# Fitting a minibinder to a UPF0301 protein

The surface covered here belongs to ENJ88_08910, a UPF0301 protein from Saprospirales. It combines an exposed strand edge, a patch of leucines and aromatic side chains, and loops dotted with aspartates. The binder is a 68-residue miniprotein with three strands and a helix. Every structure and binding outcome below comes from computation, not measurement.

Target: MEQTRIKNGMVLLAEPFMMDPNFTSAAVLLCEHTDMGTTGFILNRPLDIPVNELLPDFPDFKAPVFLGGPVQQDTLHFLHRYGPDVINDAQEVIPGVYWGGDFGQLHDLAEQHLIQPDSVRFFVGYSGWGEDQLAHELDHGSWIVADMEPAYLFKNEPENLWRDIMYSKGNHFTVLANMDTRAMLN

Starting binder: RRRRVPFEFDAPRPDTGEPARYRAVLEITEERNSVRLDLVETEPADGSPSAPFRNFSERLAALFLRRR

The two are predicted to dock like this:
Amino acid sequence: MEQTRIKNGMVLLAEPFMMDPNFTSAAVLLCEHTDMGTTGFILNRPLDIPVNELLPDFPDFKAPVFLGGPVQQDTLHFLHRYGPDVINDAQEVIPGVYWGGDFGQLHDLAEQHLIQPDSVRFFVGYSGWGEDQLAHELDHGSWIVADMEPAYLFKNEPENLWRDIMYSKGNHFTVLANMDTRAMLN
Amino acid sequence: RRRRVPFEFDAPRPDTGEPARYRAVLEITEERNSVRLDLVETEPADGSPSAPFRNFSERLAALFLRRR
């Protein structure tokens, strides 16, 4: 039995005919997996709103805002390139990609122009799986698994992300990605 | 690490869909890996009565309907 071990830093690519409309053509980064469940963020659903509309007292900081998922859309999360010696308590997802940390420090550093907007991404809500739920979905082929690369998050072309990762995986996945593209051009 | 921030925003009225300007108070609570956003007060800036926005998620949905 070869089971994919669920771990931080996996990217879940929705299979082309995903039935859940929240995740059609989604690329989801997993940031935390425990016995209680899994938390991740959809990387390719930009909201086209400035962060100042979510946080009116935040400085003018042109980092993109995304829909991270359907769960708790009254919460704001951030992924970034800065380690815990810059933003305390930041959790490493993979080398070069960190989740969260001290928001007050993020605020102060942005205000002082000591961090760059192209190195921070904001997410409204999150994607969540309960105990054993993701394992079940993986067993049923609902997701195609890839490894995270920092460019997937900090690249500024979210509409192509799902397809680009599929192409990088090779022949079988390139065919699947082209089927989905032809359907969308319909 | 909780604070309240007054702000104004434009959104369609929840009942009618008509464009309106709102005064609001956002309660911001910093948590370990996230920031929680609660819309604790909202009223039309013109003083007219309005159905309330129940939470920040409803405000966010209203902003999407306004789309740019």
């Amino acid at each position: 039995m070869e089971q994919t071990r669920i771990k931080n830093g996996m990217v879940l690519l929705a299979e082309p005919f995903m039935m859940d409309p929240n995740f059609t053509s989604a690329a989801v980064l997993l940031c935390e997996h425990t016995d209680m469940g899994t938390t991740g963020f959809i990387l390719n659903r930009p909201l086209d709103i400035p962060v100042n509309e979510l946080l009116p007292d935040f400085p003018d900081f042109k980092a993109p805002v995304f829909l991270g998922g359907p769960v708790q859309q009254d919460t704001l999360h951030f992924l970034h390139r800065y380690g815990p010696d810059v933003i305390n308590d930041a959790q490493e997802v993979i080398p070069g990609v960190y989740w969260g940390g001290d928001f007050g420090q993020l605020h102060d550093l942005a205000e002082q122009h000591l961090i760059q907007p192209d190195s921070v991404r904001f997410f409204v809500g999150y994607s969540g799986w309960g105990e054993d739920q993701l394992a079940h979905e993986l067993d049923h082929g609902s997701w195609i698994v890839a490894d995270m690369e920092p460019a997937y998050l900090f690249k500024n072309e979210p509409e192509n992300l799902w397809r680009d990762i599929m192409y990088s995986k090779g022949n079988h996945f390139t065919v699947l990605a082209n089927m989905d593209t032809r359907a969308m051009l319909n | 690490r909780r604070r309240r921030v007054p702000f104004e925003f434009d959104a369609p009225r929840p009942d009618t869909g008509e464009p309106a300007r709102y005064r609001a108070v956002l309660e911001i609570t910093e948590e370990r890996n996230s920031v929680r956003l609660d819309l604790v007060e909202t009223e039309p800036a013109d003083g007219s009565p309005s159905a309330p926005f129940r939470n920040f998620s409803e405000r966010l949905a209203a902003l999407f309907l306004r789309r740019r």

The binder's third strand pairs with the target's backbone at D74 and L76, with its other strands and helix alongside. Each variant is built on the working design, the best so far, and compared with it. Changed residues are always the binder's, and their contact partners the target's.

## 1. L26F, V35N, F64Y and R68H

L26 rests on target P56, V35 pairs with L76 and touches F103, and F64 meets L47. R68 has no steady partner.

Predicted binding is greatly reduced, and no reliable pose emerges. Polar asparagine may suit the greasy site at 35 poorly, though any of the four changes could contribute.

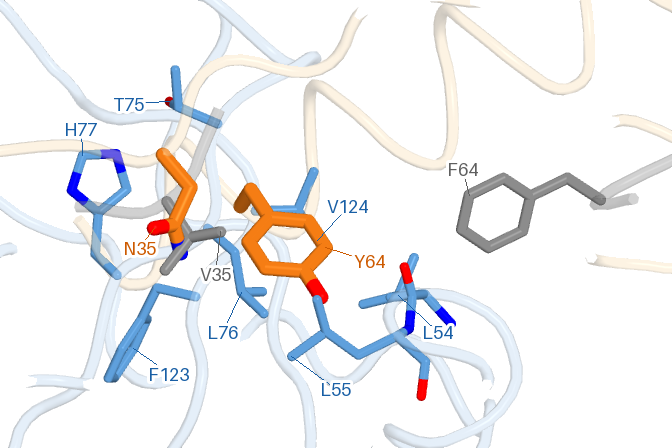
F64Y and V35N overlaid on the earlier pose near target L54, L55 and L76, with old side chains gray, new ones orange and target residues blue. Throughout, dashed lines are the polar contacts of just the one model drawn; the text follows the consensus of the predictions, so the two can differ.

## 2. L37F and L63Y

L37 sits against target L54 and pairs with the D74 backbone. L63, in the helix, only grazes E53.

This variant is predicted to bind worse. F37 keeps both contacts and spreads onto L55, T75 and L76, while Y63 lies against I49 and E53. The rings may crowd the interface: touching more need not mean fitting better.

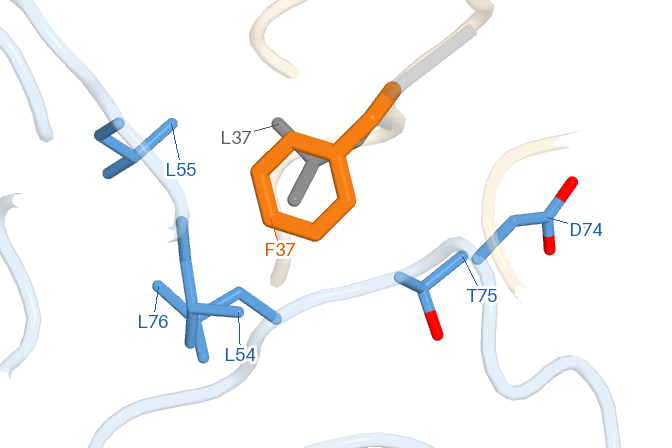
L37F among target L54, L55, D74, T75 and L76.

## 3. I28Y and R59P

I28 leans on target L55, and R59 hydrogen-bonds to the E53 backbone.

Predicted binding drops sharply, leaving the binder's placement uncertain. Proline lacks the backbone NH that a helix relies on, and tyrosine may be too bulky at 28.

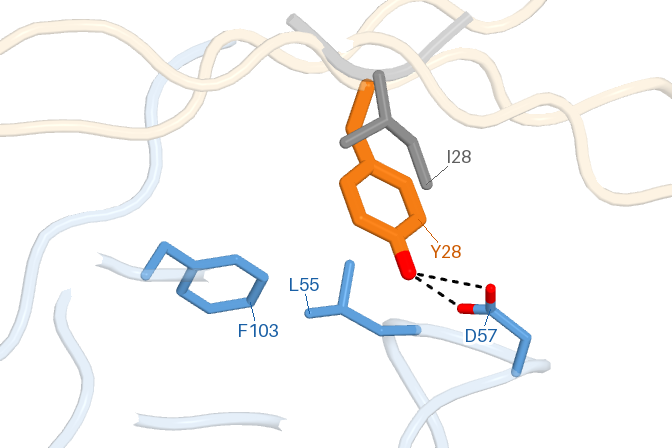
I28Y near target L55, D57 and F103.

## 4. R32Y and N33S

Both loop residues hydrogen-bond to target Q91, and N33 also touches W99.

The pair is predicted to bind far worse, with no dependable complex to inspect. Serine may be too short to replace the contacts at 33, but its effect cannot be separated from tyrosine's.

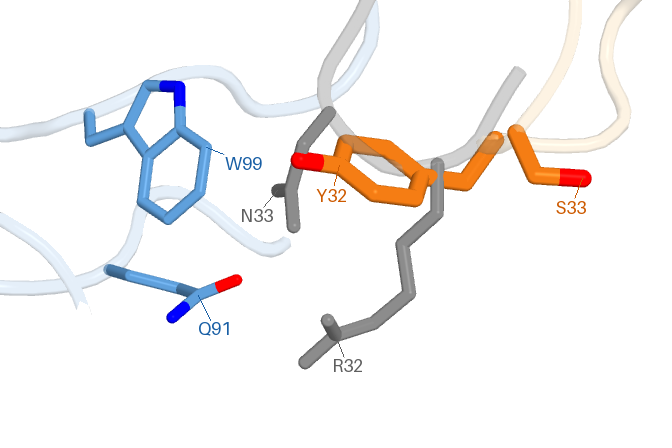
N33S and R32Y overlaid on the earlier pose beside target Q91 and W99.

## 5. V35Y, R36M, R59F and R66D

V35 contacts target L76 and F103, while R36 touches T75 and forms a salt bridge with D74. R59 bonds to the E53 backbone, and R66 brushes that residue.

Predicted binding is much reduced. Y35 keeps the strand pairing and presses on L76 and F103, but M36 retains only T75, and F59 and D66 find no steady partner. Binder I28 also loses L55, and N33 its bond to Q91, suggesting that the large ring shifts its neighbors.

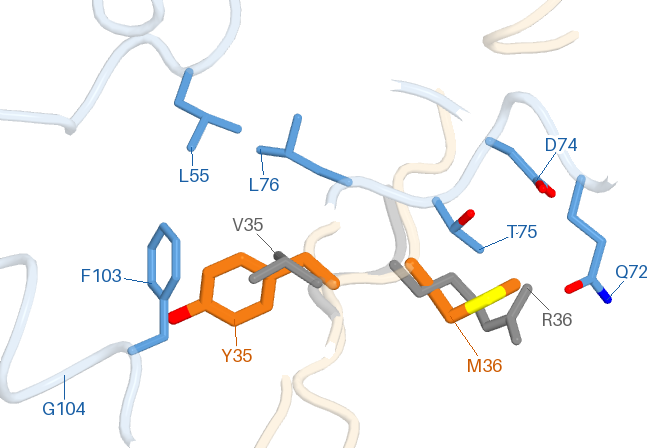
V35Y and R36M near target D74, T75, L76 and F103.

## 6. R3N and L37R

R3 forms a salt bridge with target D57. L37 covers L54 from the paired strand.

The result is a steep fall in predicted binding and no trustworthy pose. Burying arginine's charge among leucines is a plausible cause, and asparagine cannot replace the salt bridge.

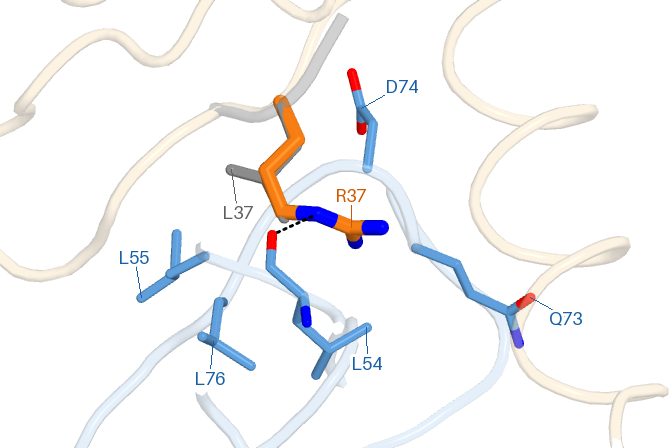
L37R near target L54, L55, D74 and L76.

## 7. V35M and L37N

These positions supply the backbone bonds to target L76 and D74, with side chains on F103 and L54.

This design is predicted to bind much worse and has no convincing placement. Methionine preserves hydrophobic character, so suspicion falls more on polar N37, though neither change is tested alone.

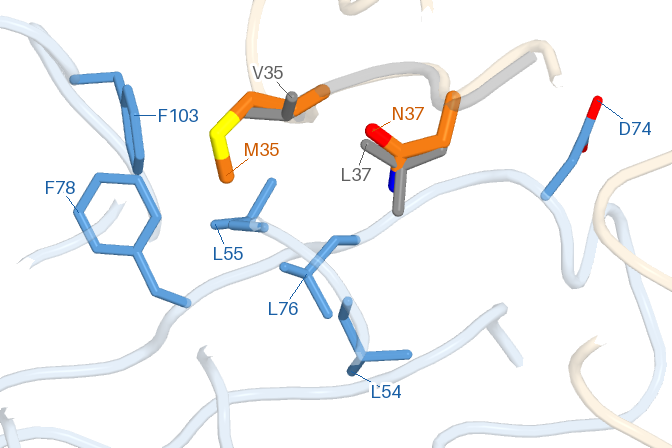
V35M and L37N near target L54, D74, L76 and F103.

## 8. R3M, F7Y, R32N and L60F

R3 pairs with target D57, F7 lies on P56, R32 bonds to Q91, and L60 touches V124.

Predicted binding is reduced. Y7 adds a hydrogen bond to the E53 backbone as binder R59 loses its own, and F60 extends to I49 and L54. M3 and N32 make no lasting contact, so the polar losses may outweigh the extra packing.

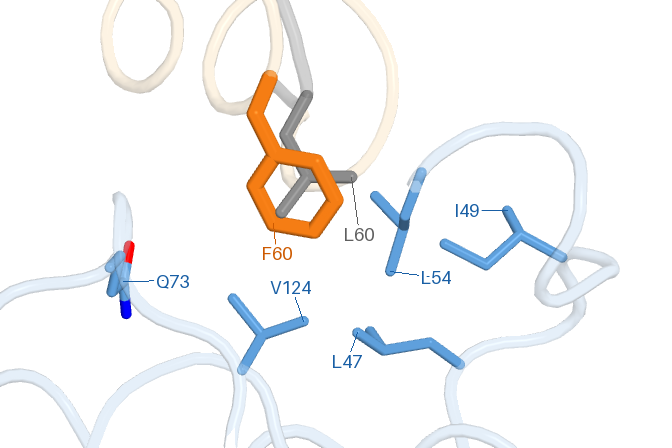
L60F among target I49, L54 and V124.

## 9. V5K and F7L

On the first strand, V5 touches target D57 and F7 covers P56.

The variant is predicted to bind far worse, and its pose is unresolved. Lysine near aspartate looks attractive, but valine suits strands better, and leucine gives up the flat aromatic face that stacks well on proline.

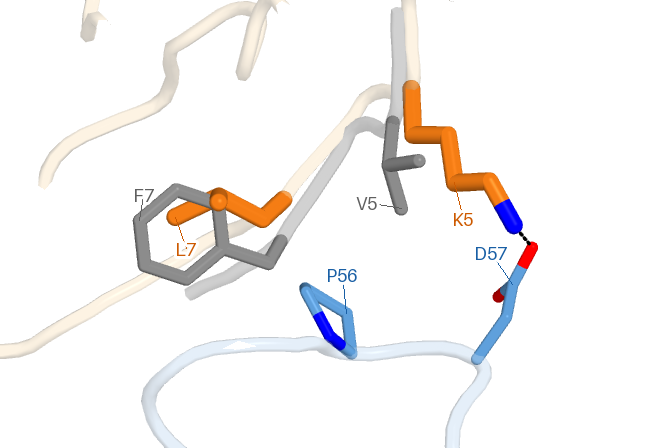
V5K and F7L beside target P56 and D57.

## 10. E30W and F64Y

E30 touches target F103 but sits close to the like charge of D102. F64 rests on L47.

Predicted binding is essentially unchanged, so neither change is kept. W30 still meets F103 without the charge repulsion, Y64 still meets L47, and binder R32 gains a backbone bond to G101. The contacts do not explain why this brings no benefit. Y64 now seems an unlikely culprit in variant 1.

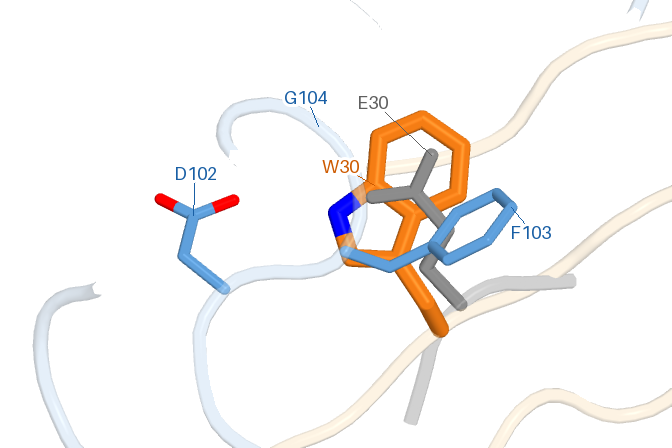
E30W beside target D102, F103 and G104.

## 11. R3M, N33M, S57N and L60I

R3 pairs with target D57, N33 engages Q91 and W99, S57 skims Q73 and D74, and L60 meets V124.

Predicted binding falls heavily, and no pose can be trusted. The methionines give up polar interactions, while isoleucine's branch near the backbone may suit the helix less than leucine does.

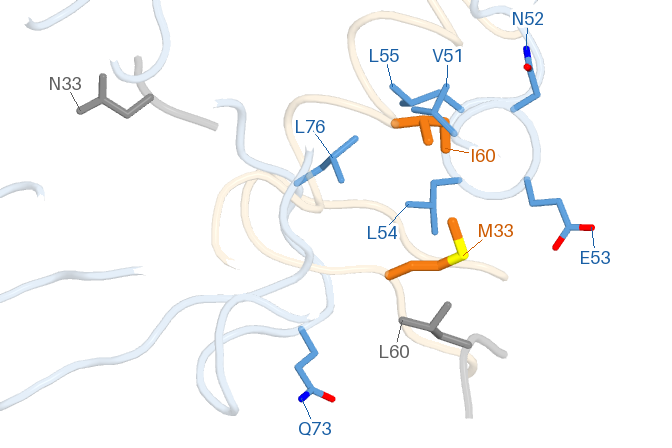
N33M and L60I overlaid on the earlier pose near target E53, L54 and L76.

## 12. I28R, L37T, R59H and L60F

I28 and L37 cover target L55 and L54, R59 bonds to the E53 backbone, and L60 touches V124.

This combination is predicted to bind far worse. R28 gains a salt bridge with D57 and touches F103, but leaves L55. T37 adds a hydrogen bond to the D74 backbone but leaves L54, which F60 now reaches, and H59 loses E53. New polar bonds seem a poor trade for the original leucine packing.

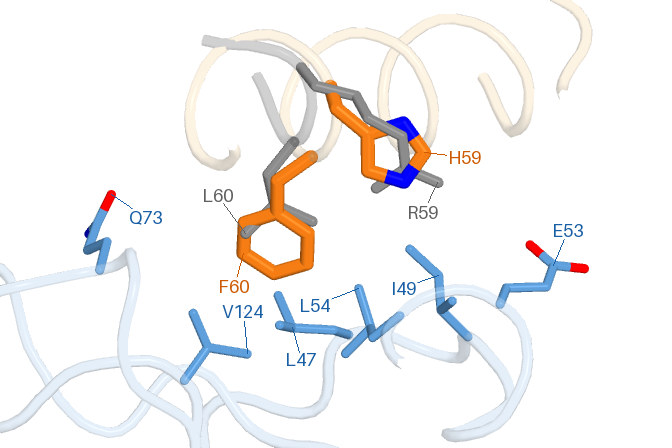
L60F and R59H near target E53, L54 and V124.

## 13. R3Q and E30D

R3 forms its salt bridge with target D57, and E30 lies against F103 near D102.

Mild as these changes look, predicted binding is severely reduced and the pose is doubtful. Glutamine removes a favorable charge, while aspartate keeps an unfavorable one with less side chain for packing. Whether that explains so large a loss is unclear.

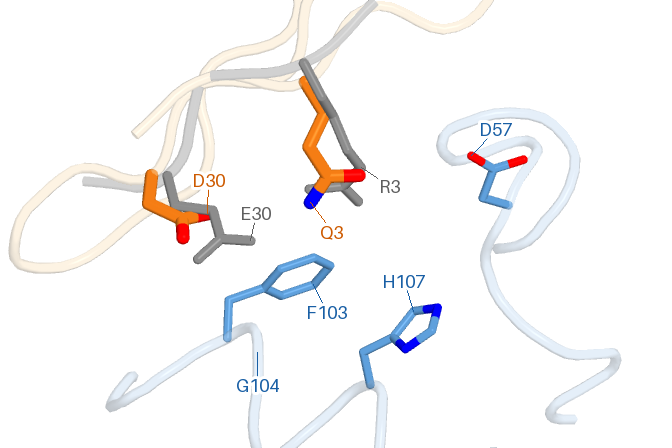
E30D and R3Q near target D57, F103 and H107.

## 14. L26F and F56W

L26 touches target P56, while the helix's F56 lies against L54 and D74.

Enlarging both leaves predicted binding much worse. Their contacts survive, and W56 adds a hydrogen bond to the Q73 backbone, but binder I28 loses L55. Crowding is possible, although these small differences hardly account for the drop.

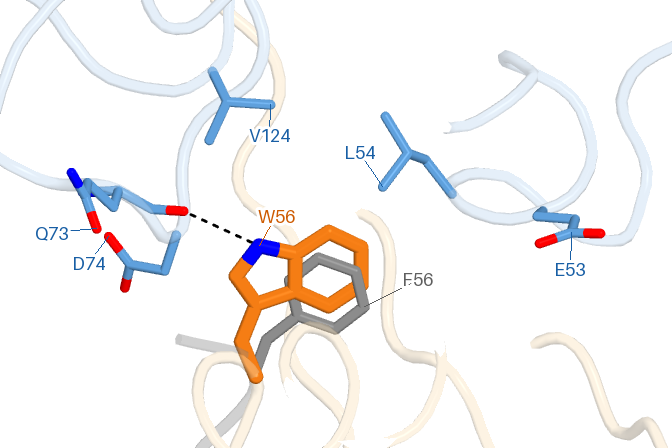
W56, introduced by F56W, near target L54, Q73 and D74.

## 15. V35L and F64L

V35 pairs with target L76 and touches F103. F64 sits on L47.

The variant is predicted to bind better and becomes the working design. L35 keeps the backbone bond and nestles among L55, L76 and F103, while L64 still covers L47. Leucine probably fills space that valine leaves open, without tyrosine's bulk or methionine's flexibility, though L64 may share the credit.

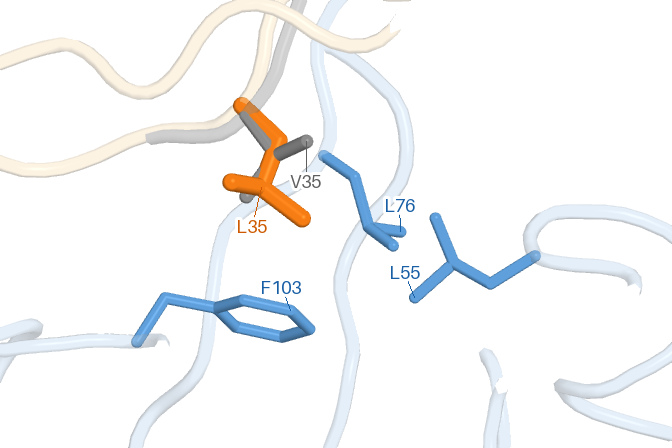
V35L among target L55, L76 and F103.

## 16. R3F and R36Y

R3 still pairs with target D57, but R36 now only grazes D74 and T75.

Predicted binding stays about level, and the working design stands. F3 moves to F103 and Y36 rests on T75. Nearby contacts reshuffle: binder R32 gains a salt bridge with target E32, while binder L35 loses L55. Gains and losses may cancel, and the D57 salt bridge appears replaceable here.

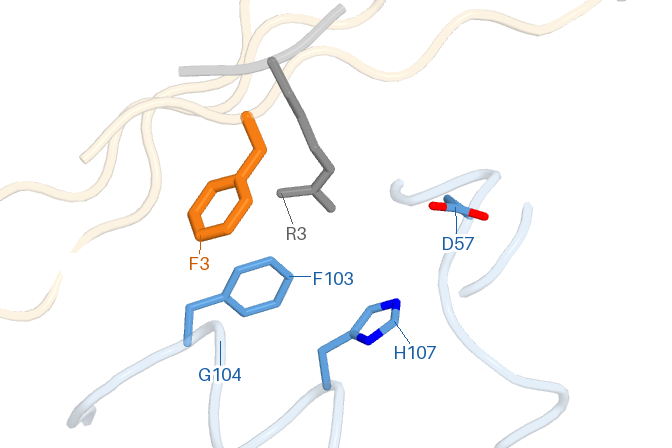
R3F near target D57, F103 and H107.

## 17. N33R, S34P, S57P and R59M

N33 bonds to target H77, Q91 and W99, and S34 touches H77. S57 skims Q73 and D74, while R59 holds E53 through a hydrogen bond and a salt bridge.

Predicted binding is improved, and all four changes are kept. R33 retains Q91 and its packing on W99, and reaches the D89 backbone. P34 lies on T75 and H77, and P57 on Q73 and D74. M59 has no steady partner, but binder R32 gains target E32 and binder L64 gains I49. The prolines may stiffen the loop and the early helix while adding packing, though no single change is isolated.

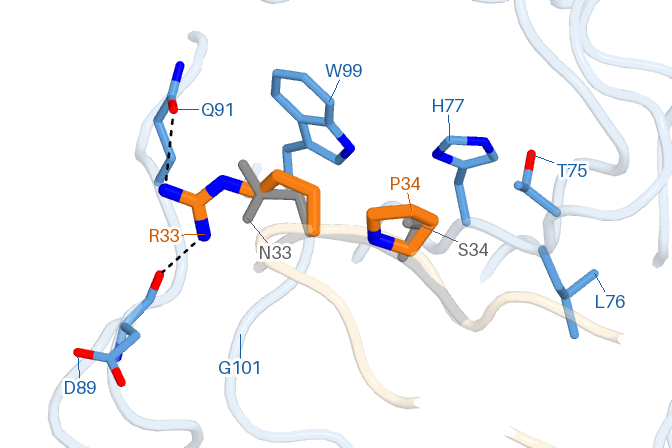
N33R and S34P near target T75, H77, D89, Q91 and W99.

## What this target wants

The best design is variant 17, carrying N33R, S34P, V35L, S57P, R59M and F64L. It is predicted to bind far better than the start, with a confidently modelled interface.

Final binder: RRRRVPFEFDAPRPDTGEPARYRAVLEITEERRPLRLDLVETEPADGSPSAPFRNFPEMLAALLLRRR

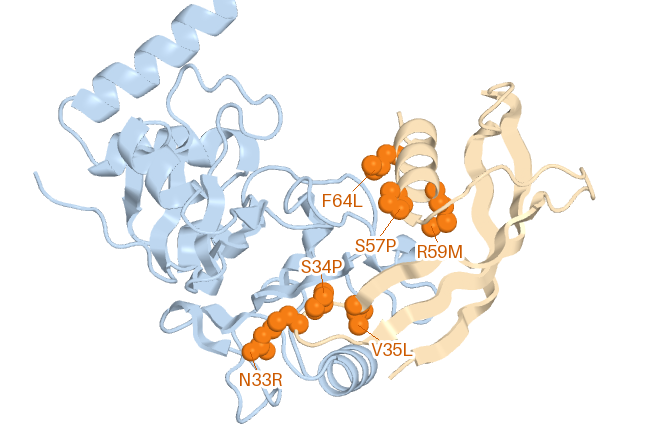
The final complex, with the target pale blue, the binder pale orange and side chains that differ from the start as orange spheres.

The predictions favor a strand paired with target D74 and L76, with leucine at binder positions 35 and 37. Binder F56, L60, L63 and L64 extend the hydrophobic cover over target L54, V124, I49 and L47, while binder V5, F7 and L26 surround target P56.

Around the rim, the best model uses prolines at binder 34 and 57 and a long hydrogen-bond donor at 33. Arginines meet the target's acids: R3 with D57, R32 with E32, and R66 and R67 with E53.

The predictions discourage polar side chains at binder 35 and 37, and larger aromatic rings at 26, 28, 35, 37, 56 or 60. Since the changes came in groups, these are patterns rather than individual verdicts. They point to a snug, moderately sized hydrophobic center, with charges kept at the edge.